User: The target is Integron from Bermanella marisrubri.

Target sequence: MFRESKLKHYLFLGLLVIAANKVCAESVPVMVGGYEELDACSTLAAITERMPLFSAPNASTKVVVTMEKGTYFVICDSAIGGWSGIVFGDDLSSCGLTSPIATRKPYGGECHSGWIKSEKIEIIAG

Starting binder: MTIKELLERIIELKFELVKKGNEVKLEMVFAPDGNDYVIVEVLDGKKNFDVYRVFGFGDEKQFKEYLKELIEKLEEKLQ

Backbone model:
């Protein structure tokens, strides 16, 4: 059965995202992309205090790394309950997120990814 | 409200969003290990793509509160 082009592409992305979100209780991948006209993660932000980056949008999950106050990152994802899915590294331009990614997918690059509470974030741009 | 009632409201909002010209995907997964989640994806006619995700992690009270927040977000999108 054939599908219509661009709108079906977004429907197909939604189906893939749902399948990709079938995760174990200890980890939820940060999803990136899915917008044709924007960078894969378009919001630049900084953390306002030292805090852990969690493996899932729940404070009882594993700490990926502890972020220092003032660390810059990009916001790629969100979850209900005030959670932001983020990516950061020493050089944000090396994280593979400075150009569009047509298909929404789990972050698989070299930088850190994980979850923090949105209330601890200061939006810089985006 | 019970979880069932909250889910019924979310389903109702899905159909209301479709009536307004949105394309909506709803996934609800409930598992014996307590890895429950609800995901709603909305593509509006202006090409805005919004994804709302609720994860339960075995905490029923928190899951209810997150479902209520999801309902609020969908009601805002409907306006």

Model: All structures and binding outcomes here are computer predictions, not measurements.

User: What does E23R/E41L/K47M do to the binder?

Model: E23, E41 and K47, on strands 1, 2 and 3 respectively, have no steady contact with the target. Predicted binding is far weaker with these changes, so the starting design remains the baseline. The variant cannot be placed reliably, and the contacts don't explain why.

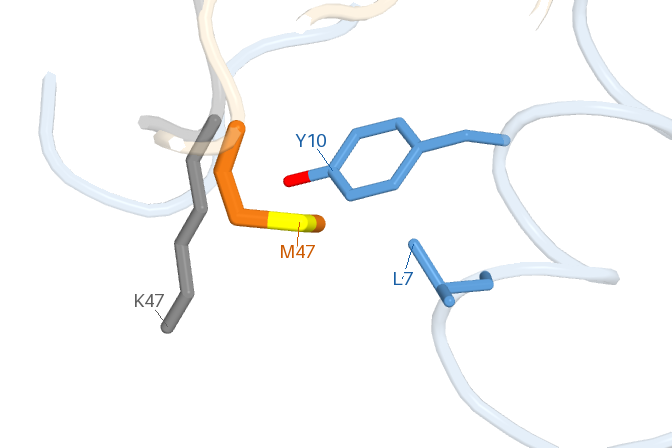
K47M overlaid on the earlier pose, with the old side chain gray, the new one orange, and target L7 and Y10 blue. Each close-up shows one of several predicted models, with close polar atoms joined by dashes; the text follows the consensus of the predictions, so the two can differ.

User: What about L43A/F55P?

Model: L43 on strand 2 makes no lasting contact, while F55 on strand 3 rests against target V28, P57 and A79. The variant comes out far behind in the prediction, with no dependable pose. Proline removes the aromatic ring and may distort the strand, though its effect isn't separated from that of L43A.

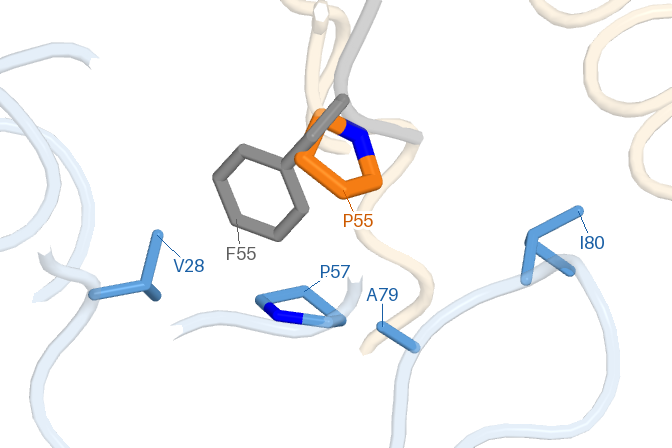
F55P overlaid on the earlier pose, with target V28, P57, A79 and I80.

User: And F57Y/E69D?

Model: The binder's loop residue F57 lies against target A56, P57 and N58, and E69 on helix 2 meets target I80. The pair is expected to hurt greatly and leaves the placement uncertain. The added hydroxyl, the shorter acid or both could be responsible.

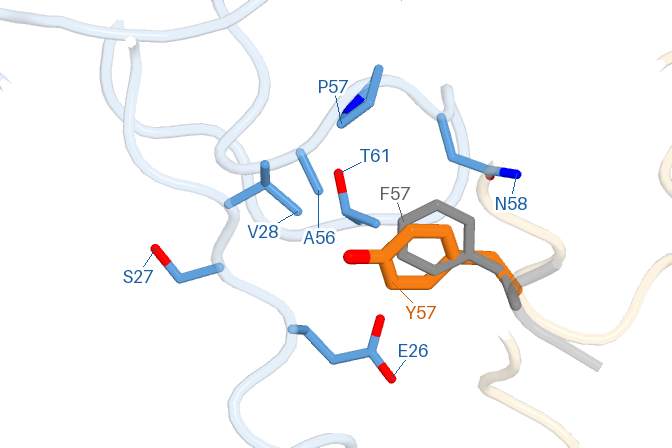
F57Y with nearby target residues, including V28, A56, P57 and N58.

User: How does K47M do alone?

Model: K47 has no regular partner on the target, and predicted binding is essentially unchanged, so the baseline stays. The pose shifts, but methionine finds no partner either, which may be why it matters so little here.

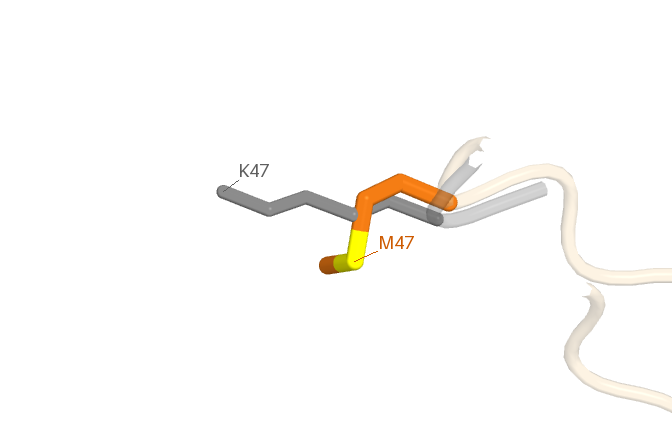
K47M, with no target residue close enough to draw.

User: What happens with L70R?

Model: L70 on helix 2 only grazes target I80. Arginine is predicted to destabilize the complex severely, and no clear pose emerges. So faint a contact hardly explains that; perhaps a charge here disturbs the binder's own hydrophobic packing.

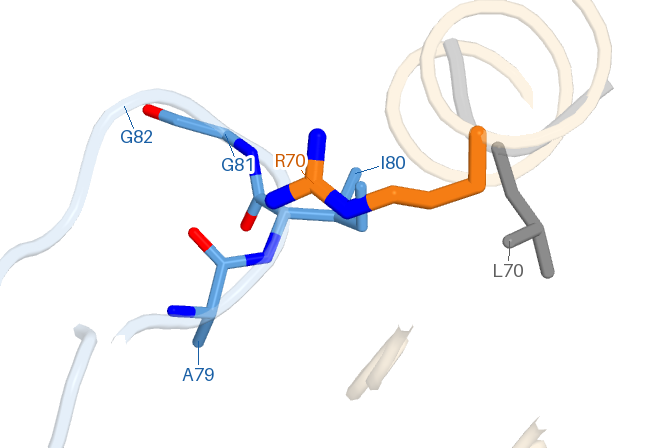
L70R overlaid on the earlier pose, with target A79, I80, G81 and G82.

User: How about E23W/E41T/Y66L?

Model: Of these, only Y66 on helix 2 consistently touches the target, at I80 and G81. The variant falls far behind in the prediction and lacks a reliable placement. Losing the ring at 66 is a plausible cause, but the other changes could contribute.

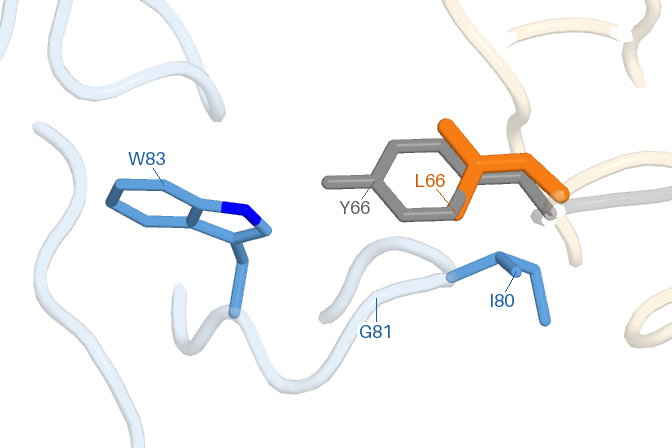
Y66L with target I80, G81 and W83.

User: What does E27L/F49I do?

Model: E27 on strand 1 has no steady contact, while F49 on strand 3 lies against target Y35 and forms a backbone hydrogen bond to it. The prediction comes out about level, and neither change is kept. L27 stays unengaged, and I49 merely brushes target G34 and Y35, without the hydrogen bond. The original contact therefore seems dispensable in this setting.

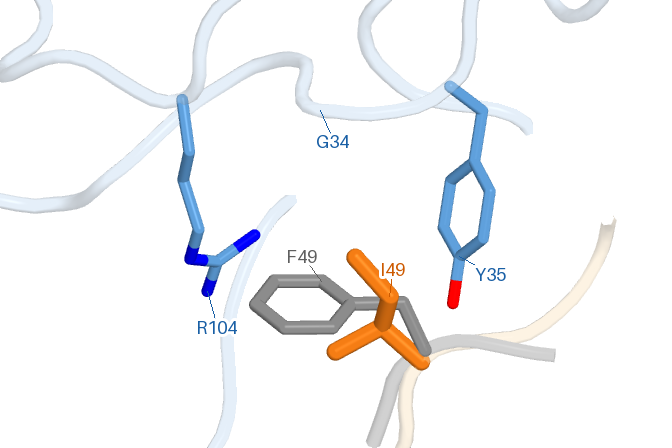
F49I with target G34, Y35 and R104.

User: And F57Y by itself?

Model: F57 sits against the target loop carrying A56, P57 and N58. Tyrosine is expected to hurt, and its pose is uncertain. Only a hydroxyl is added, which suggests that this patch prefers a nonpolar ring. The larger setback with F57Y/E69D hints that E69D carries its own cost.

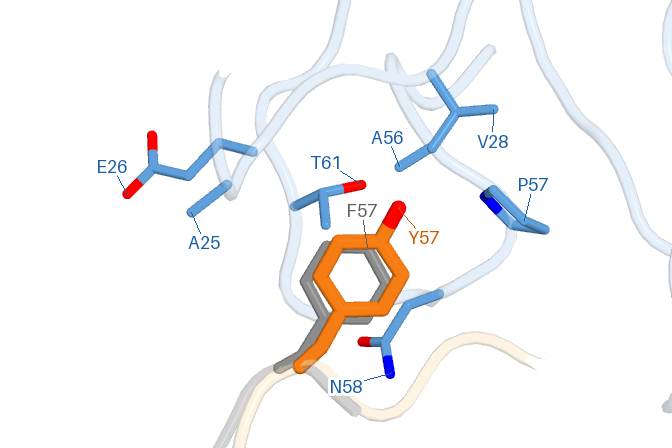
F57Y with surrounding target residues, including E26, V28, A56, P57 and N58.

User: What about E23W/E69A?

Model: E23 has no stable contact, and E69 leans on target I80. Predicted binding is much weaker, so the starting design is still the baseline. There is no trustworthy pose to inspect. Alanine may be too short to reach target I80, but the bulky tryptophan could also be at fault.

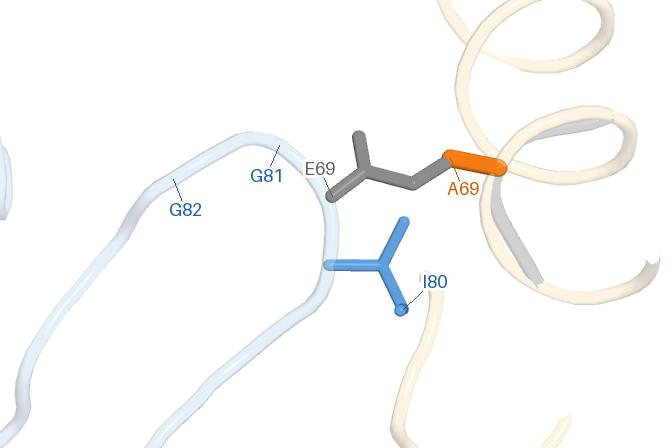
E69A overlaid on the earlier pose, with target I80, G81 and G82.

User: How does I39T/E41L fare?

Model: Neither I39 nor E41, both on strand 2, steadily touches the target. This variant comes out far ahead in the prediction and becomes the baseline. The pose shifts and L41 settles against target R104, while T39 remains without a partner. Elsewhere, binder V51 gains a backbone hydrogen bond to target S78, and binder F57 reaches target E26. Leucine may suit the hydrocarbon stretch of the arginine side chain and let the strands align better, though neither change is tested alone.

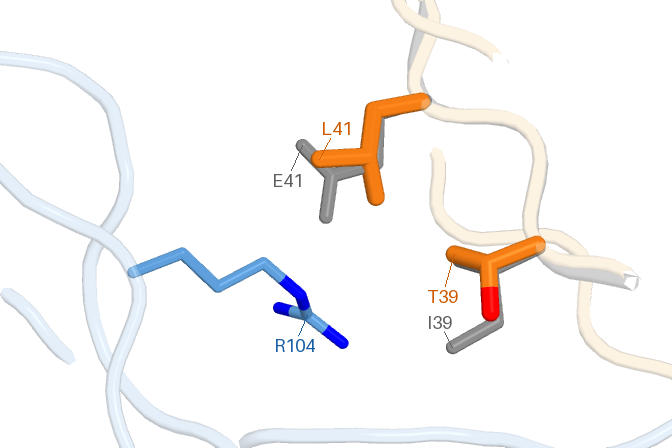
E41L and I39T with target R104, the old binder overlaid on the new pose.

User: What does F57R do from there?

Model: F57 now touches target E26, V28, A56, P57 and N58. Arginine is predicted to destabilize the complex greatly, leaving no convincing placement. Together with the tyrosine result, this suggests that polar or charged groups suit the patch poorly, despite the target's nearby acid.

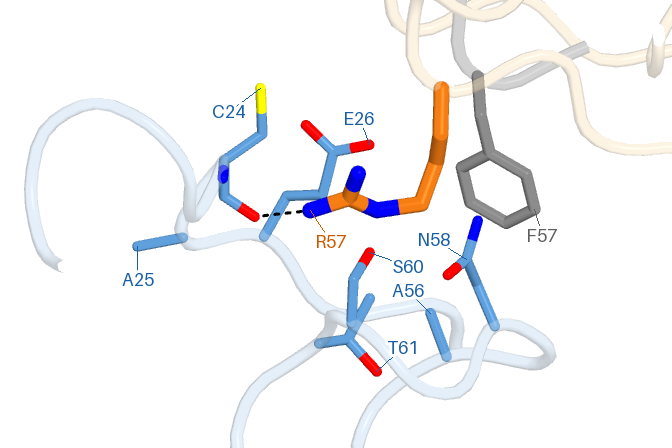
F57R with neighboring target residues, including A25, E26, A56 and N58.

User: And E69R?

Model: E69 still rests on target I80. Predicted binding is weaker with the charge reversed. Arginine keeps that contact, so the contacts alone don't account for the loss.

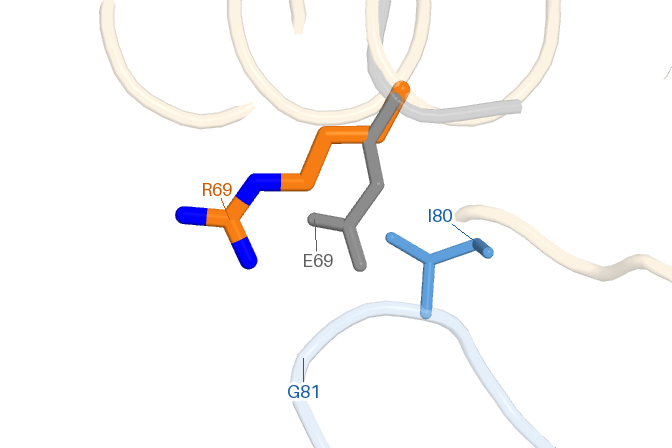
E69R with target I80 and G81.

User: What happens with L41M/K47M?

Model: L41 lies against target R104. In this baseline, K47 has a hydrogen bond to target Y35 and a salt bridge with target E37. The pair is expected to hurt. M41 still meets target R104, while M47 exchanges the polar bonds for packing against target Y35 and E37. Binder R53 also ceases to sit near the like charge of target R104, which ought to be favorable, so the cause is unclear.

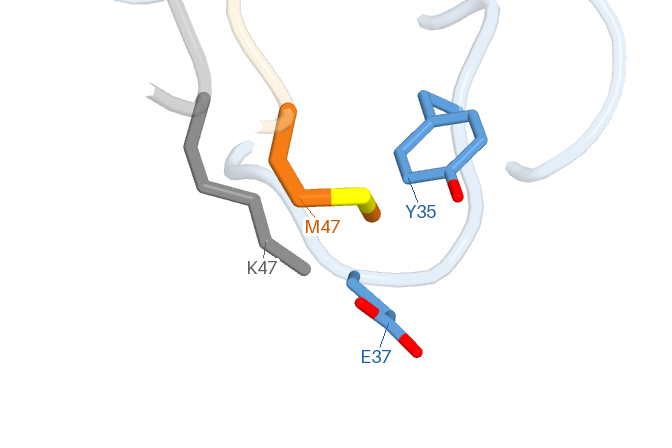
K47M with target Y35 and E37.

User: How about L43V/K47Y/F49Y?

Model: L43 touches target Y35, K47 bonds to target Y35 and E37, and F49 meets target G34. The prediction puts this variant far behind. V43 loses its contact, Y47 lies against target E37 without a salt bridge, and Y49 only skims target G33 and R104. A looser hold around target Y35 may outweigh binder R53 again parting from target R104, but no single change can be blamed.

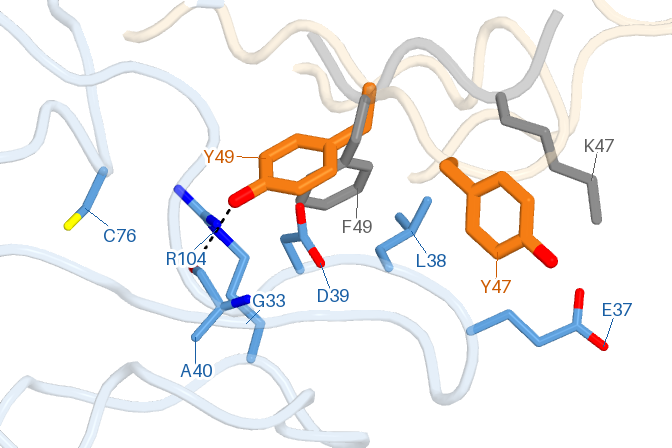
F49Y and K47Y with target residues including G33, E37, L38 and R104, the old binder overlaid on the new pose.

User: What does V54F/F55V do?

Model: On strand 3, V54 contacts target I80, and F55 covers target V28, P57 and A79. Swapping them makes predicted binding far weaker, with no reliable pose. Adjacent strand side chains point in opposite directions, so the swap may crowd one face while leaving a gap on the other.

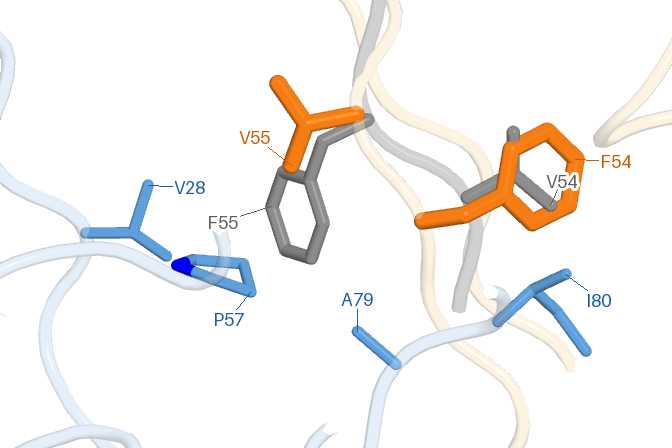
V54F and F55V overlaid on the earlier pose, with target V28, P57, A79 and I80.

User: And K73V?

Model: K73 on helix 2 lies alongside target I80. Valine is expected to hurt badly. It makes no steady target contact, probably because it lacks lysine's reach, and its branched shape is also less suited to a helix.

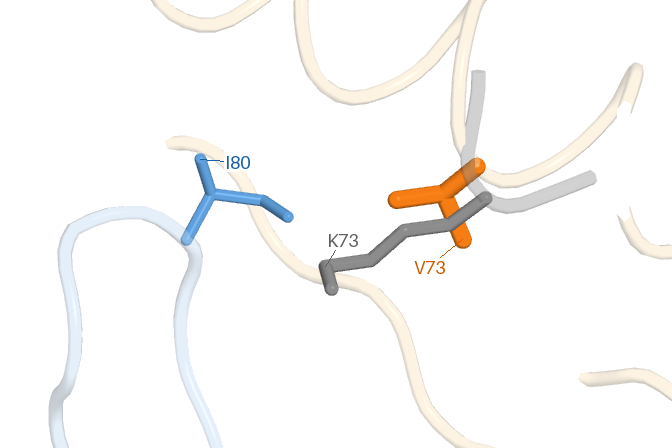
K73V with target I80.

User: What about K47M alone on the I39T/E41L baseline?

Model: K47 has its hydrogen bond to target Y35 and its salt bridge with target E37. The change is predicted to stabilize the complex and is carried forward. M47 nestles against target Y35 and L38, so nonpolar packing seems to more than repay the lost bonds. The same change is neutral in the starting design, probably because position 47 isn't engaged there. This result also points to L41M as the liability in L41M/K47M.

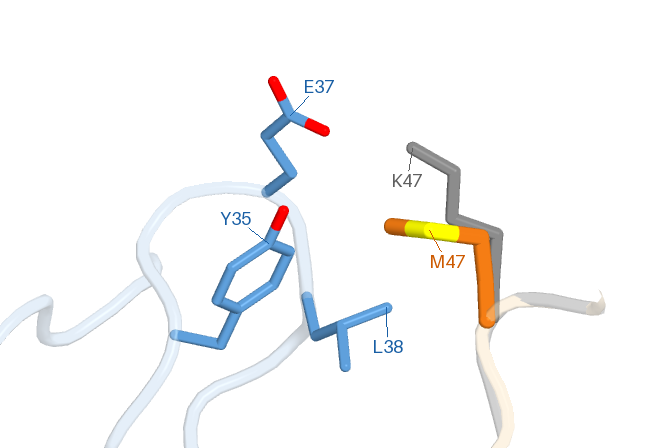
K47M with target Y35, E37 and L38.

User: How does E23R/A31G/K46N fare?

Model: E23 just brushes target Y35, and the binder's loop residues A31 and K46 have no steady contacts. Predicted binding is stronger, making this the new baseline. R23 lies against target Y35 and forms a salt bridge with target E37, while G31 and N46 remain unengaged. Binder K25 and F49 gain contact with target Y35, and M47 leaves it for target E37. A positive charge beside the target's acid plausibly helps, although E23R isn't isolated.

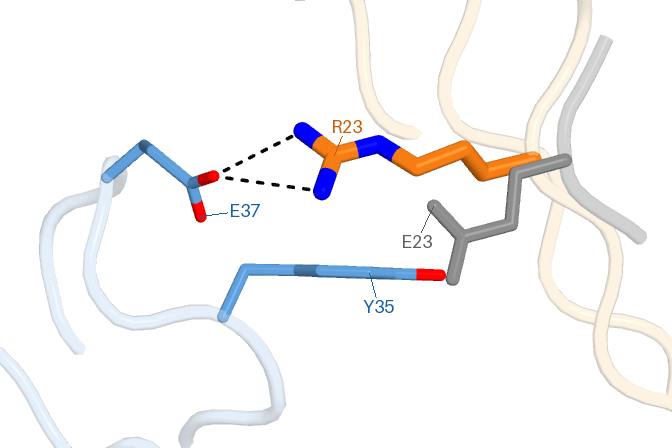
E23R with target Y35 and E37.

User: What happens with V51A/Y66F?

Model: V51 on strand 3 makes a backbone hydrogen bond to target S78, and Y66 rests on target I80 and G81. The variant comes out behind in the prediction and isn't kept. A51 and F66 preserve those contacts, which leaves the loss unexplained. Alanine may support the strand less well, or tyrosine's hydroxyl may matter.

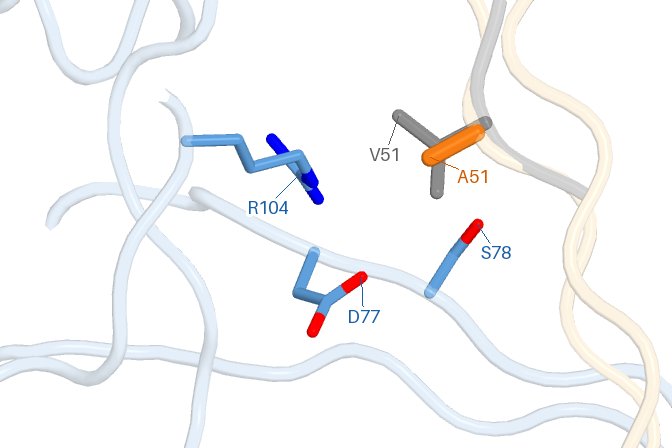
V51A with target D77, S78 and R104.

User: Which design is best overall, and what does this target want from a binder?

Model: The best carries E23R/A31G/I39T/E41L/K46N/K47M. Its predicted binding is far stronger than the starting design's, and its interface is modelled with confidence.

Final binder: MTIKELLERIIELKFELVKKGNRVKLEMVFGPDGNDYVTVLVLDGNMNFDVYRVFGFGDEKQFKEYLKELIEKLEEKLQ

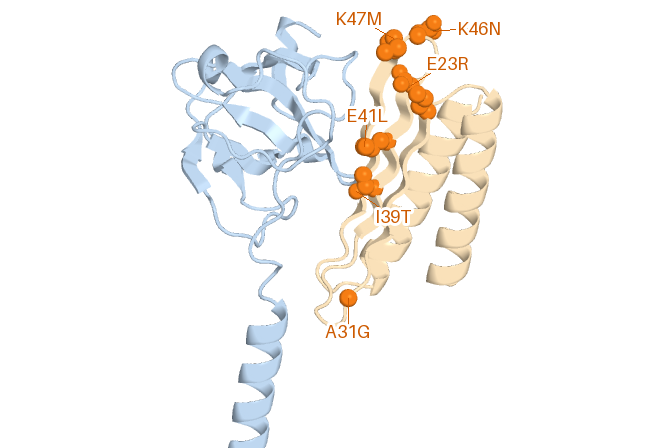
The final complex, with the target pale blue, the binder pale orange, and side chains that differ from the start as orange spheres.

The predictions favor an intact strand 3, with backbone hydrogen bonds from binder V51 and R53 to target S78 and I80, and a salt bridge from R53 to target D77. Binder V54, Y66, E69 and K73 gather around target I80, where reach appears to matter even for charged side chains. Phenylalanines at 55 and 57 suit the largely nonpolar patch around target V28 and P57.

They also favor leucine at 41 against target R104, accompanied by T39. The target loop bearing Y35, E37 and L38 is best met by hydrophobic side chains at binder positions 43, 47 and 49, with K25 alongside and R23 pairing with the target's acid.

The predictions argue against polar or charged replacements at 57, arginine at 69 or 70, valine at 73 and, less directly, methionine at 41 or losing the ring at 55. Context matters too: E23R/E41L/K47M is expected to hurt the starting design greatly, yet all three changes belong to the best design, where I39T, A31G and K46N accompany them.